Side-chain changes in a minibinder designed against Cas2

The target is the bacterial CRISPR-associated endoribonuclease Cas2: MTEKLKKKVVVSYDVPEDKRRTKIHKILKSYGQWVQYSVFECQLTETQYAKLRSRLHKLIKPDTDSIRFYFLCACCFDKIERIGGEQPRNETIFFAE

The starting design is a helical minibinder of 89 residues: SKEAVLALIDEIIALAKEMVIAQRAGDKRRVRRLSRKIYRLLKRYKRMIKRYDPYYVQNVNIAMNALEMGDAEDLLSDLQDLKAEIEAN

Predicted complex (target, then binder):
């Protein structure tokens, strides 16, 4: 139906403070797939992307935190390769740290 | 059905509007009460959406996160966007 209208976005973040990092993780979990520590792969409508960006922006402290958005075409998104073992599946490990 | 999906989201939107008013007024007890009720309805709605069209599960998860973050205005906006998407199809 509308799969062709979604942007392919990889989101990577570096947020040292635990509480802000936990909140950012929870927001991104609702928008995308947690694939590695501090990395999410998202497929979003334009509206969803705009809201995600705004909500993350409200949470970060620019002097210590950074978030990067990598926009990929469909072919490049489909070509993402992983070397190494397991995707993170247990969110409690992330929050315990 | 589409009718059931739209009817339940209308109920949740009405509660979210009340939650926005309560949050602006600083009525913490009412906000907590509404939040719990909305959460129960969203859990039920997620199951309904999975049967109706799994495409919209992401939208429900986004709204549930806004509720967990305690932002009634974001919750309302997310629900209104979801309703509009369902109506357009």
């Amino acid at each position: 139906m509308t799969e062709k209208l979604k942007k392919k976005v990889v989101v990577s973040y570096d947020v040292p403070e635990d509480k802000r990092r936990t909140k950012i993780h929870k927001i991104l979990k609702s928008y995308g797939q947690w694939v590695q520590y501090s990395v999410f792969e998202c497929q979003l409508t334009e509206t969803q992307y705009a809201k995600l960006r705004s909500r993350l922006h409200k949470l970060i402290k620019p002097d210590t935190d950074s978030i990067r958005f990598y926009f990929l075409c469909a072919c490049c998104f489909d070509k993402i390769e992983r070397i190494g073992g397991e995707q993170p599946r247990n969110e409690t490990i992330f929050f315990a740290e | 059905s589409k009718e059931a999906v739209l009817a339940l989201i209308d109920e949740i939107i009405a509660l979210a509007k009340e939650m926005v008013i309560a949050q602006r007024a600083g009525d913490k007890r009412r906000v907590r009460r509404l939040s719990r009720k909305i959460y129960r309805l969203l859990k039920r709605y997620k199951r309904m959406i999975k049967r109706y069209d799994p495409y919209y599960v992401q939208n429900v998860n986004i709204a549930m996160n806004a509720l967990e973050m305690g932002d009634a205005e974001d919750l309302l906006s997310d629900l209104q966007d979801l309703k509009a998407e369902i109506e357009a199809n």

The site centres on two helical stretches of the target, one bearing K26, I27, S30 and Y31, the other Q48 and the basic residues K51, R55 and K58. Segments near both ends of the target chain border it. Initially, the binder's third helix lays I62 and M69 against the first stretch, while D74, D78 and D81 on its fourth helix form salt bridges with the second. All structures and binding effects described here come from computation, not measurement. Each variant is compared with the parent sequence, meaning the best design up to that point.

1. The first variant is R32K/R40K/N61H. Both arginines lie in helix 2, without lasting target contacts, and N61 in helix 3 only grazes target S30. Should these changes be adopted, the target is predicted to be held more tightly, and the variant becomes the parent sequence. H61 rests against target F95 and hydrogen-bonds to its backbone, while binder K50 and V57 pick up target A96 and F95, respectively. Since neither new lysine engages the target, histidine is the likeliest contributor, although its effect is not isolated.

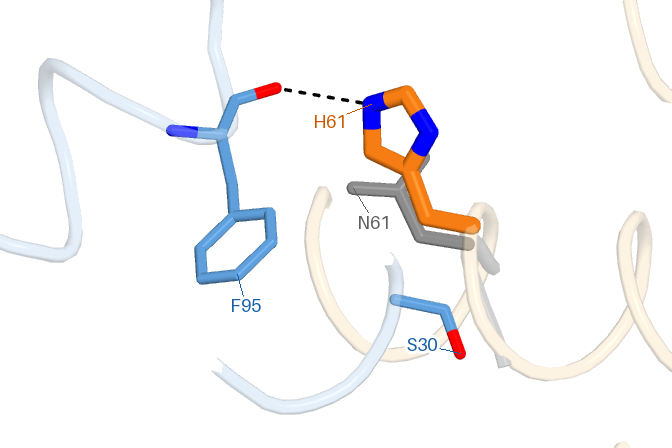
N61H is shown with target S30 and F95, the old side chain in gray, the new in orange and the target residues in blue. Here and below, any dashes link polar atoms that lie close in one sampled model; a bond that most other predictions lack is treated as absent in the text.

2. In I62L/E68D/A88Y, the replaced I62 lies against target S30 and Y31, E68 forms a salt bridge with target K26, and A88 in helix 4 has no regular partner. Predicted binding trails far behind that of the parent sequence. No reliable bound arrangement emerges, so there are no new contacts to interpret, and the loss cannot be assigned to any one change.

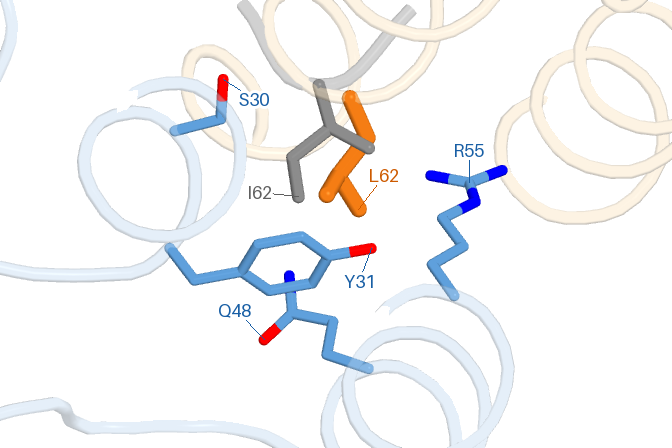
I62L is shown with target S30, Y31, Q48 and R55.

3. E68Y exchanges the helix 3 glutamate paired with target K26 for an aromatic residue. The binder is now expected to bind less readily. Tyrosine still leans on the lysine but cannot form the salt bridge, and binder V57 loses target F95 and A96. Charge pairing probably contributes something here that surface contact cannot replace.

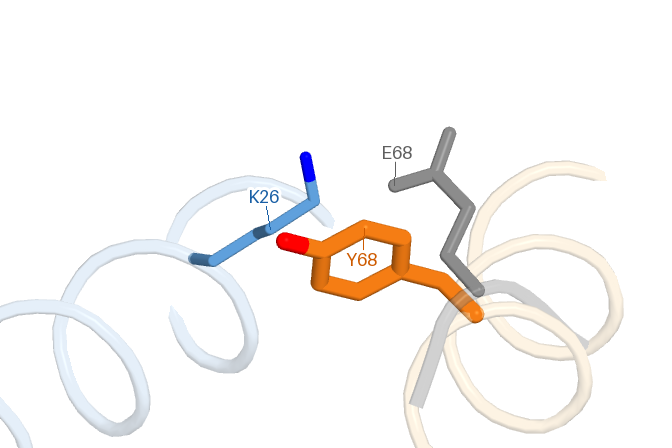
E68Y is shown with target K26.

4. M69H alters a helix 3 methionine that rests on target K23 and I27. This change greatly impairs modelled binding. Histidine merely brushes K23, K26 and I27, and binder K50 and V57 part from target A96. A flexible, nonpolar chain presumably fits the isoleucine and the hydrocarbon stems of the lysines better than a rigid, polar ring.

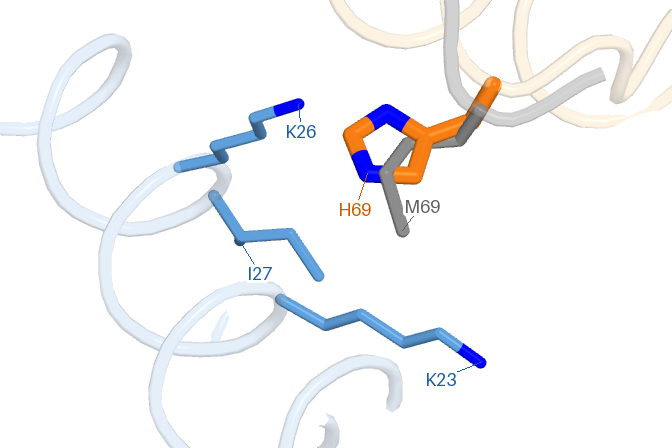
M69H is shown with target K23, K26 and I27.

5. Y55E replaces the tyrosine near the start of helix 3, which lies against target K6. With this change, the target is predicted to be held more weakly. Although opposite in charge to K6, glutamate hardly reaches it, and binder V57 and Q58 lose target F95. The broad aromatic surface seems more useful here than a potential ion pair.

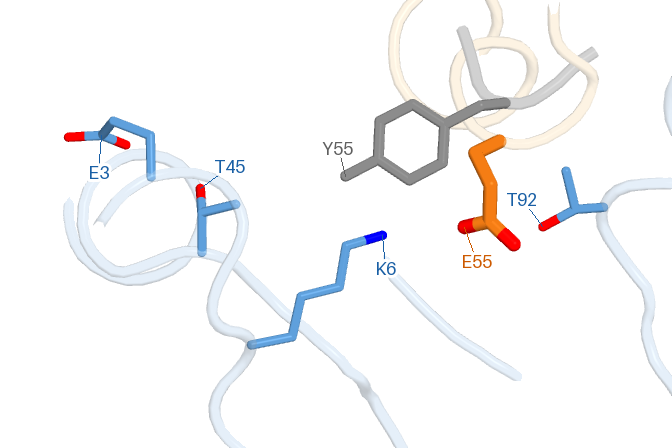
Y55E is shown with target E3, K6, T45 and T92.

6. N59S shortens a helix 3 residue that only skims target Q48. Computed binding resembles that of the parent sequence, which is retained. Serine forms a hydrogen bond with Q48, and binder N65 meets target S30. The new bond may simply replace equivalent bonds to water, leaving little net gain.

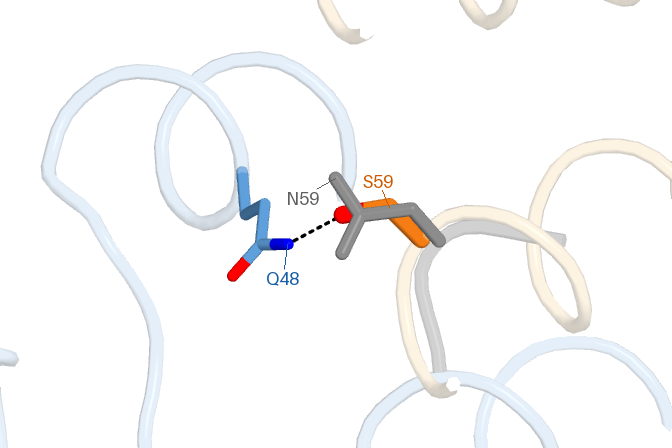
N59S is shown with target Q48.

7. K46A/M69V/D78N spans three helices. K46 makes no persistent target contact, M69 covers target K23 and I27, and D78 forms salt bridges with target K51 and R55. The binder is now predicted to bind far less readily, and no dependable complex is obtained. Valine has less reach than methionine and asparagine lacks aspartate's charge, so either could be responsible, but the three changes cannot be separated.

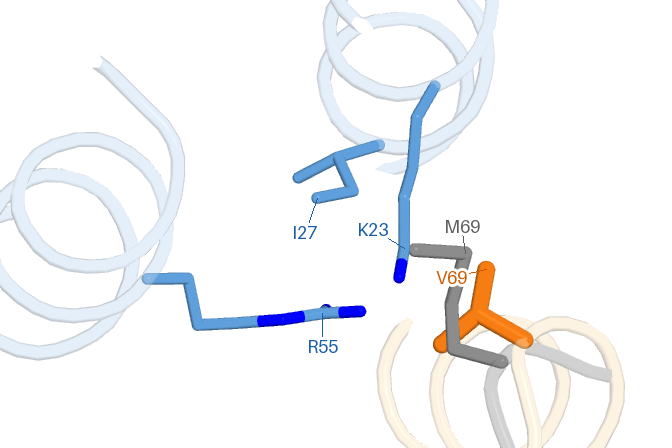
M69V is shown with target K23, I27 and R55.

8. N59D returns to the asparagine at the edge of target Q48, adding negative charge with little difference in shape. The change greatly improves predicted binding and enters the parent sequence. D59 hydrogen-bonds to Q48. Elsewhere, binder D71 pairs with target K58, N65 meets target I27 and H61 gains a backbone hydrogen bond with target S30, while binder S77 releases target K51. Serine also bonded to Q48, without benefit, so the advantage probably comes from a stronger, charged hydrogen bond or from attraction to this basic face of the target.

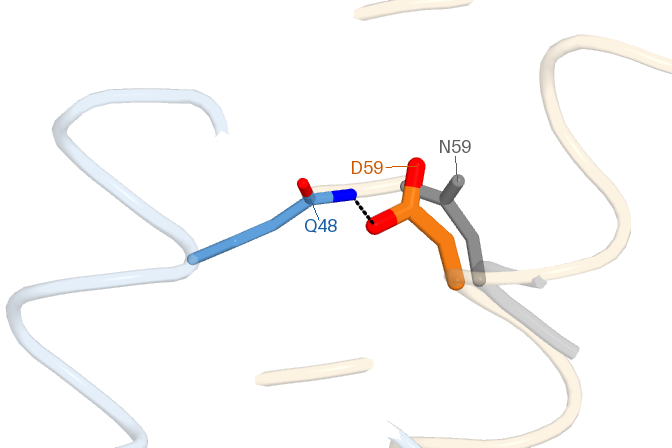
N59D is shown with target Q48.

9. D53Q lies in the loop before helix 3, where aspartate makes glancing contact with target T2. Should it be adopted, the target is expected to be held more tightly, and this change is carried forward. Q53 settles against target M1, as do binder Y55 and Y56. A longer, neutral side chain plausibly helps these tyrosines gather around the target's nonpolar first residue.

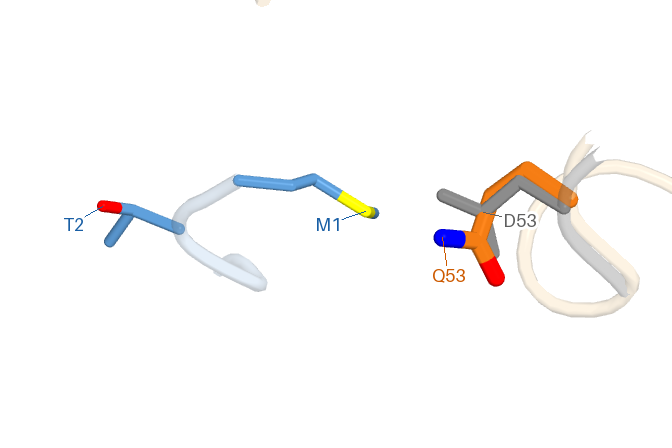
D53Q is shown with target M1 and T2.

10. Y55E is now made in the updated parent sequence, where Y55 touches target M1, E3 and K6 and hydrogen-bonds to the backbone of target K4. Predicted binding falls far below that of the parent sequence. Glutamate keeps no stable contact, binder Y56 loses target M1, and binder K50 loses target A96. The penalty exceeds that in variant 5, probably because the tyrosine now supports more of the interface.

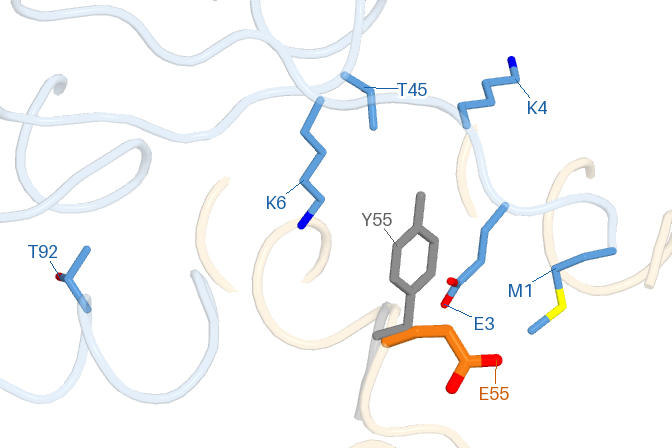
Y55E is shown with target M1, E3, K4, K6, T45 and T92.

11. D74Y replaces a helix 4 aspartate that forms salt bridges with target R55 and K58. In the model, the binder now binds much less readily. Tyrosine lies along R55 and hydrogen-bonds to target S54, but the salt bridges disappear, and binder Y55 and Y56 lose some of their hold on the target's N-terminus. Neutral contacts appear to be a poor exchange for a carboxylate beside these basic residues.

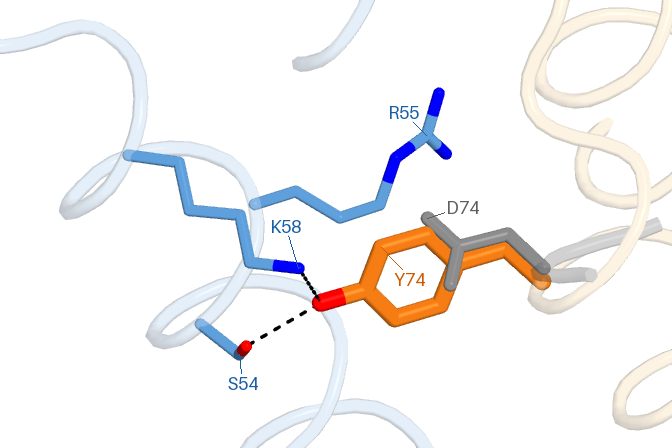
D74Y is shown with target S54, R55 and K58.

12. Y56L substitutes a smaller hydrophobic residue for the helix 3 tyrosine resting on target M1. This change impairs predicted binding. Leucine finds no lasting partner, and the neighbouring Y55 loses both target K6 and its bond to the target K4 backbone. The larger ring may be needed to reach M1 and to steady its neighbour.

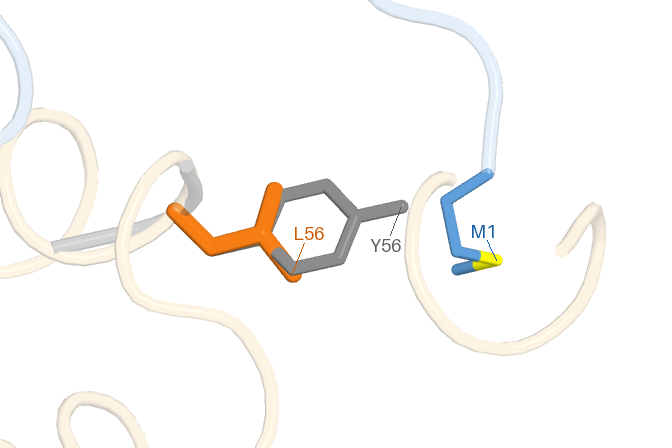
Y56L is shown with target M1.

13. I62M changes the isoleucine seated against target S30, Y31 and Q48. If it is adopted, the target is predicted to be held far more weakly. Methionine touches the same residues, although binder Y56 loses target M1 and binder D78 fits less closely against target K51. The contacts at position 62 do not explain so large a loss; isoleucine's compact, branched shape may seat the helix more precisely.

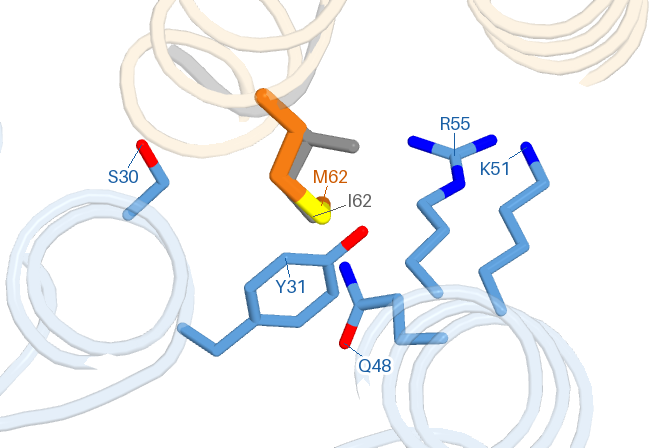
I62M is shown with target S30, Y31, Q48, K51 and R55.

14. P54W places a large ring at the start of helix 3, where proline scarcely meets target T92 and A96. Modelled binding trails that of the parent sequence. Tryptophan makes fuller contact with both, and binder K46 bonds to the backbone of target E97, but binder Y55 loses target K6 and V57 loses target A96. The added bulk may displace these neighbours, or proline may be needed to define the start of the helix.

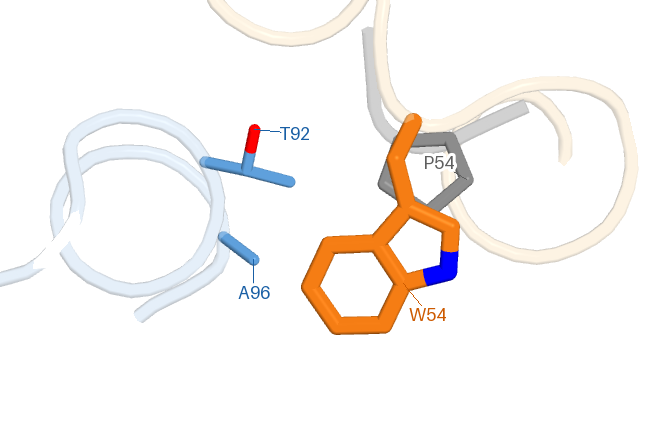
P54W is shown with target T92 and A96.

15. I62L, previously part of a triple change, is made alone at the position facing target S30, Y31 and Q48. The binder is now expected to bind far less readily. Leucine retains S30 and Y31 but misses Q48, and binder H61 loses its backbone bond with target S30. Together with I62M, this suggests a requirement for isoleucine's shape, since similar size and hydrophobicity do not suffice.

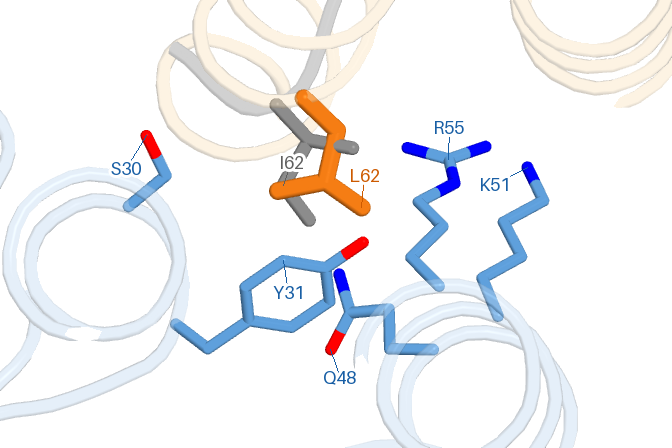
I62L is shown with target S30, Y31, Q48, K51 and R55.

16. Q53D/Y55D/H61N restores two starting residues and makes position 55 acidic. In the parent sequence, Q53 touches target M1, Y55 spans target M1, E3, K4 and K6, and H61 engages target S30 and F95. The combination severely impairs predicted binding. D53 has no regular partner, N61 only grazes S30, and D55 sits near the like-charged target E3. Lost contacts and repulsion probably both contribute, in proportions this variant cannot reveal.

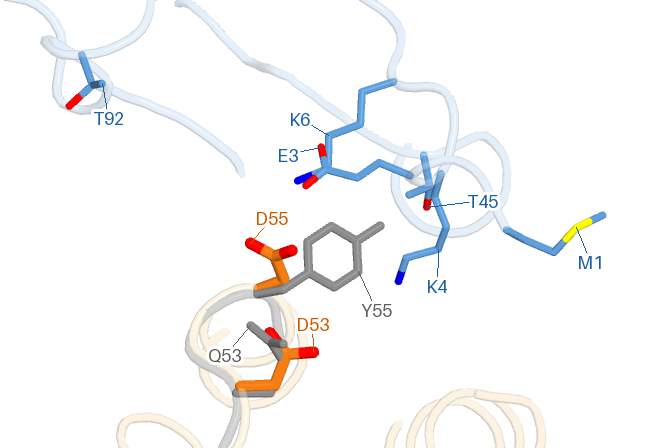
Y55D and Q53D are shown with target M1, E3, K4, K6, T45 and T92.

17. D74E lengthens the aspartate paired with target R55 and K58 by one methylene group while preserving its charge. With this change, the target is predicted to be held much more weakly. Glutamate keeps R55 but loses K58, and the contacts of binder N65 shift from target I27 to S30 and R55. As with tyrosine, only R55 of the basic pair is retained, suggesting that the carboxylate's placement matters along with its charge.

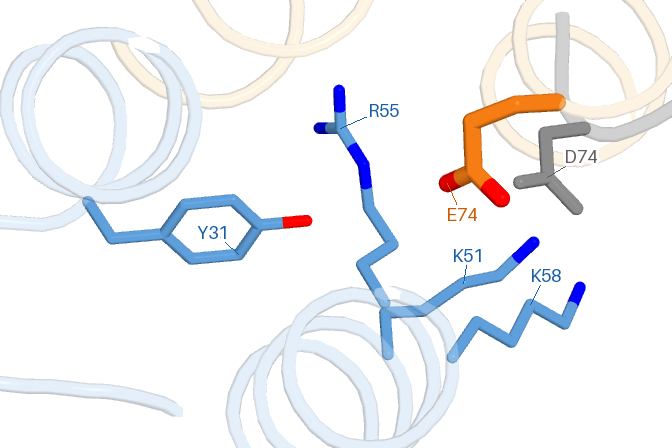
D74E is shown with target Y31, K51, R55 and K58.

18. E85A truncates a glutamate late in helix 4 that lies against target K4 and forms a salt bridge with it. Computed binding is weaker than that of the parent sequence. Alanine makes no sustained contact, and binder Y55 loses target M1, E3 and the K4 backbone. The salt bridge probably helps hold the target's N-terminal segment where the tyrosine can reach it.

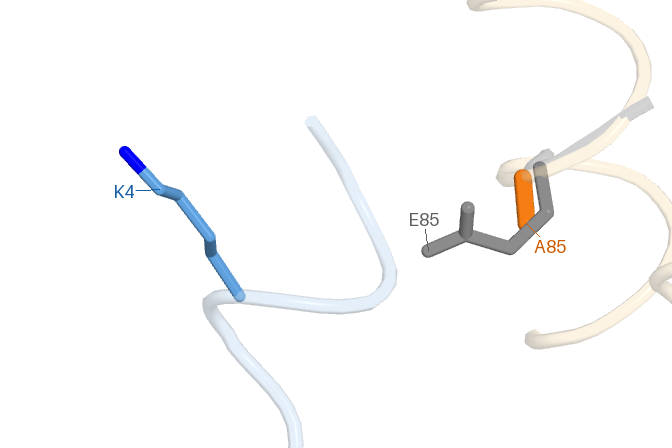
E85A is shown with target K4.

The best design overall is variant 9, which carries R32K/R40K/D53Q/N59D/N61H. It is predicted to bind far better than the starting design, and its interface is modelled with confidence.

Its sequence is: SKEAVLALIDEIIALAKEMVIAQRAGDKRRVKRLSRKIYKLLKRYKRMIKRYQPYYVQDVHIAMNALEMGDAEDLLSDLQDLKAEIEAN

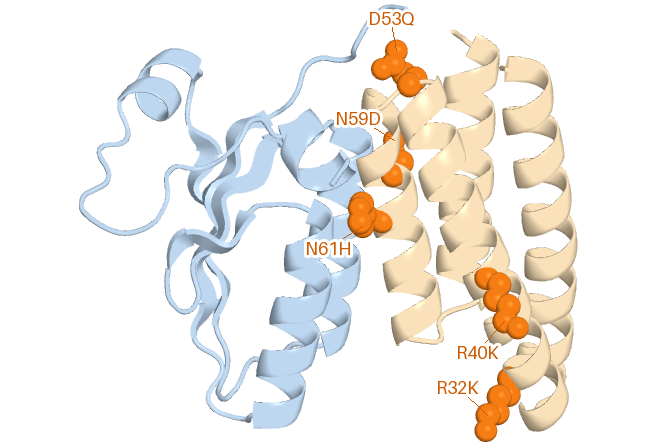
The final complex is shown with the target in pale blue, the binder in pale orange and side chains differing from the start as orange spheres.

The predictions favor a closely fitted core on binder helix 3, with isoleucine at 62 against target S30, Y31 and Q48, and methionine at 69 against target K26 and I27. Around it they favor acidic residues: aspartate at 59 for target Q48, aspartate at 74 for target R55 and K58, and glutamates at 68 and 85 for target K26 and K4. Binder D71, D78 and D81 also pair with the basic face, although none is tested alone.

At the target's chain ends, the predictions favor neutral and aromatic side chains: glutamine at 53 and tyrosines at 55 and 56 around target M1, and probably histidine at 61 against target F95. They disfavor acids at 55, tryptophan in place of P54, histidine at 69 and the exchange of salt bridges for neutral contacts. Even conservative substitutions at 62 and 74 carry large predicted costs, so these positions appear to need a particular shape as well as suitable chemistry.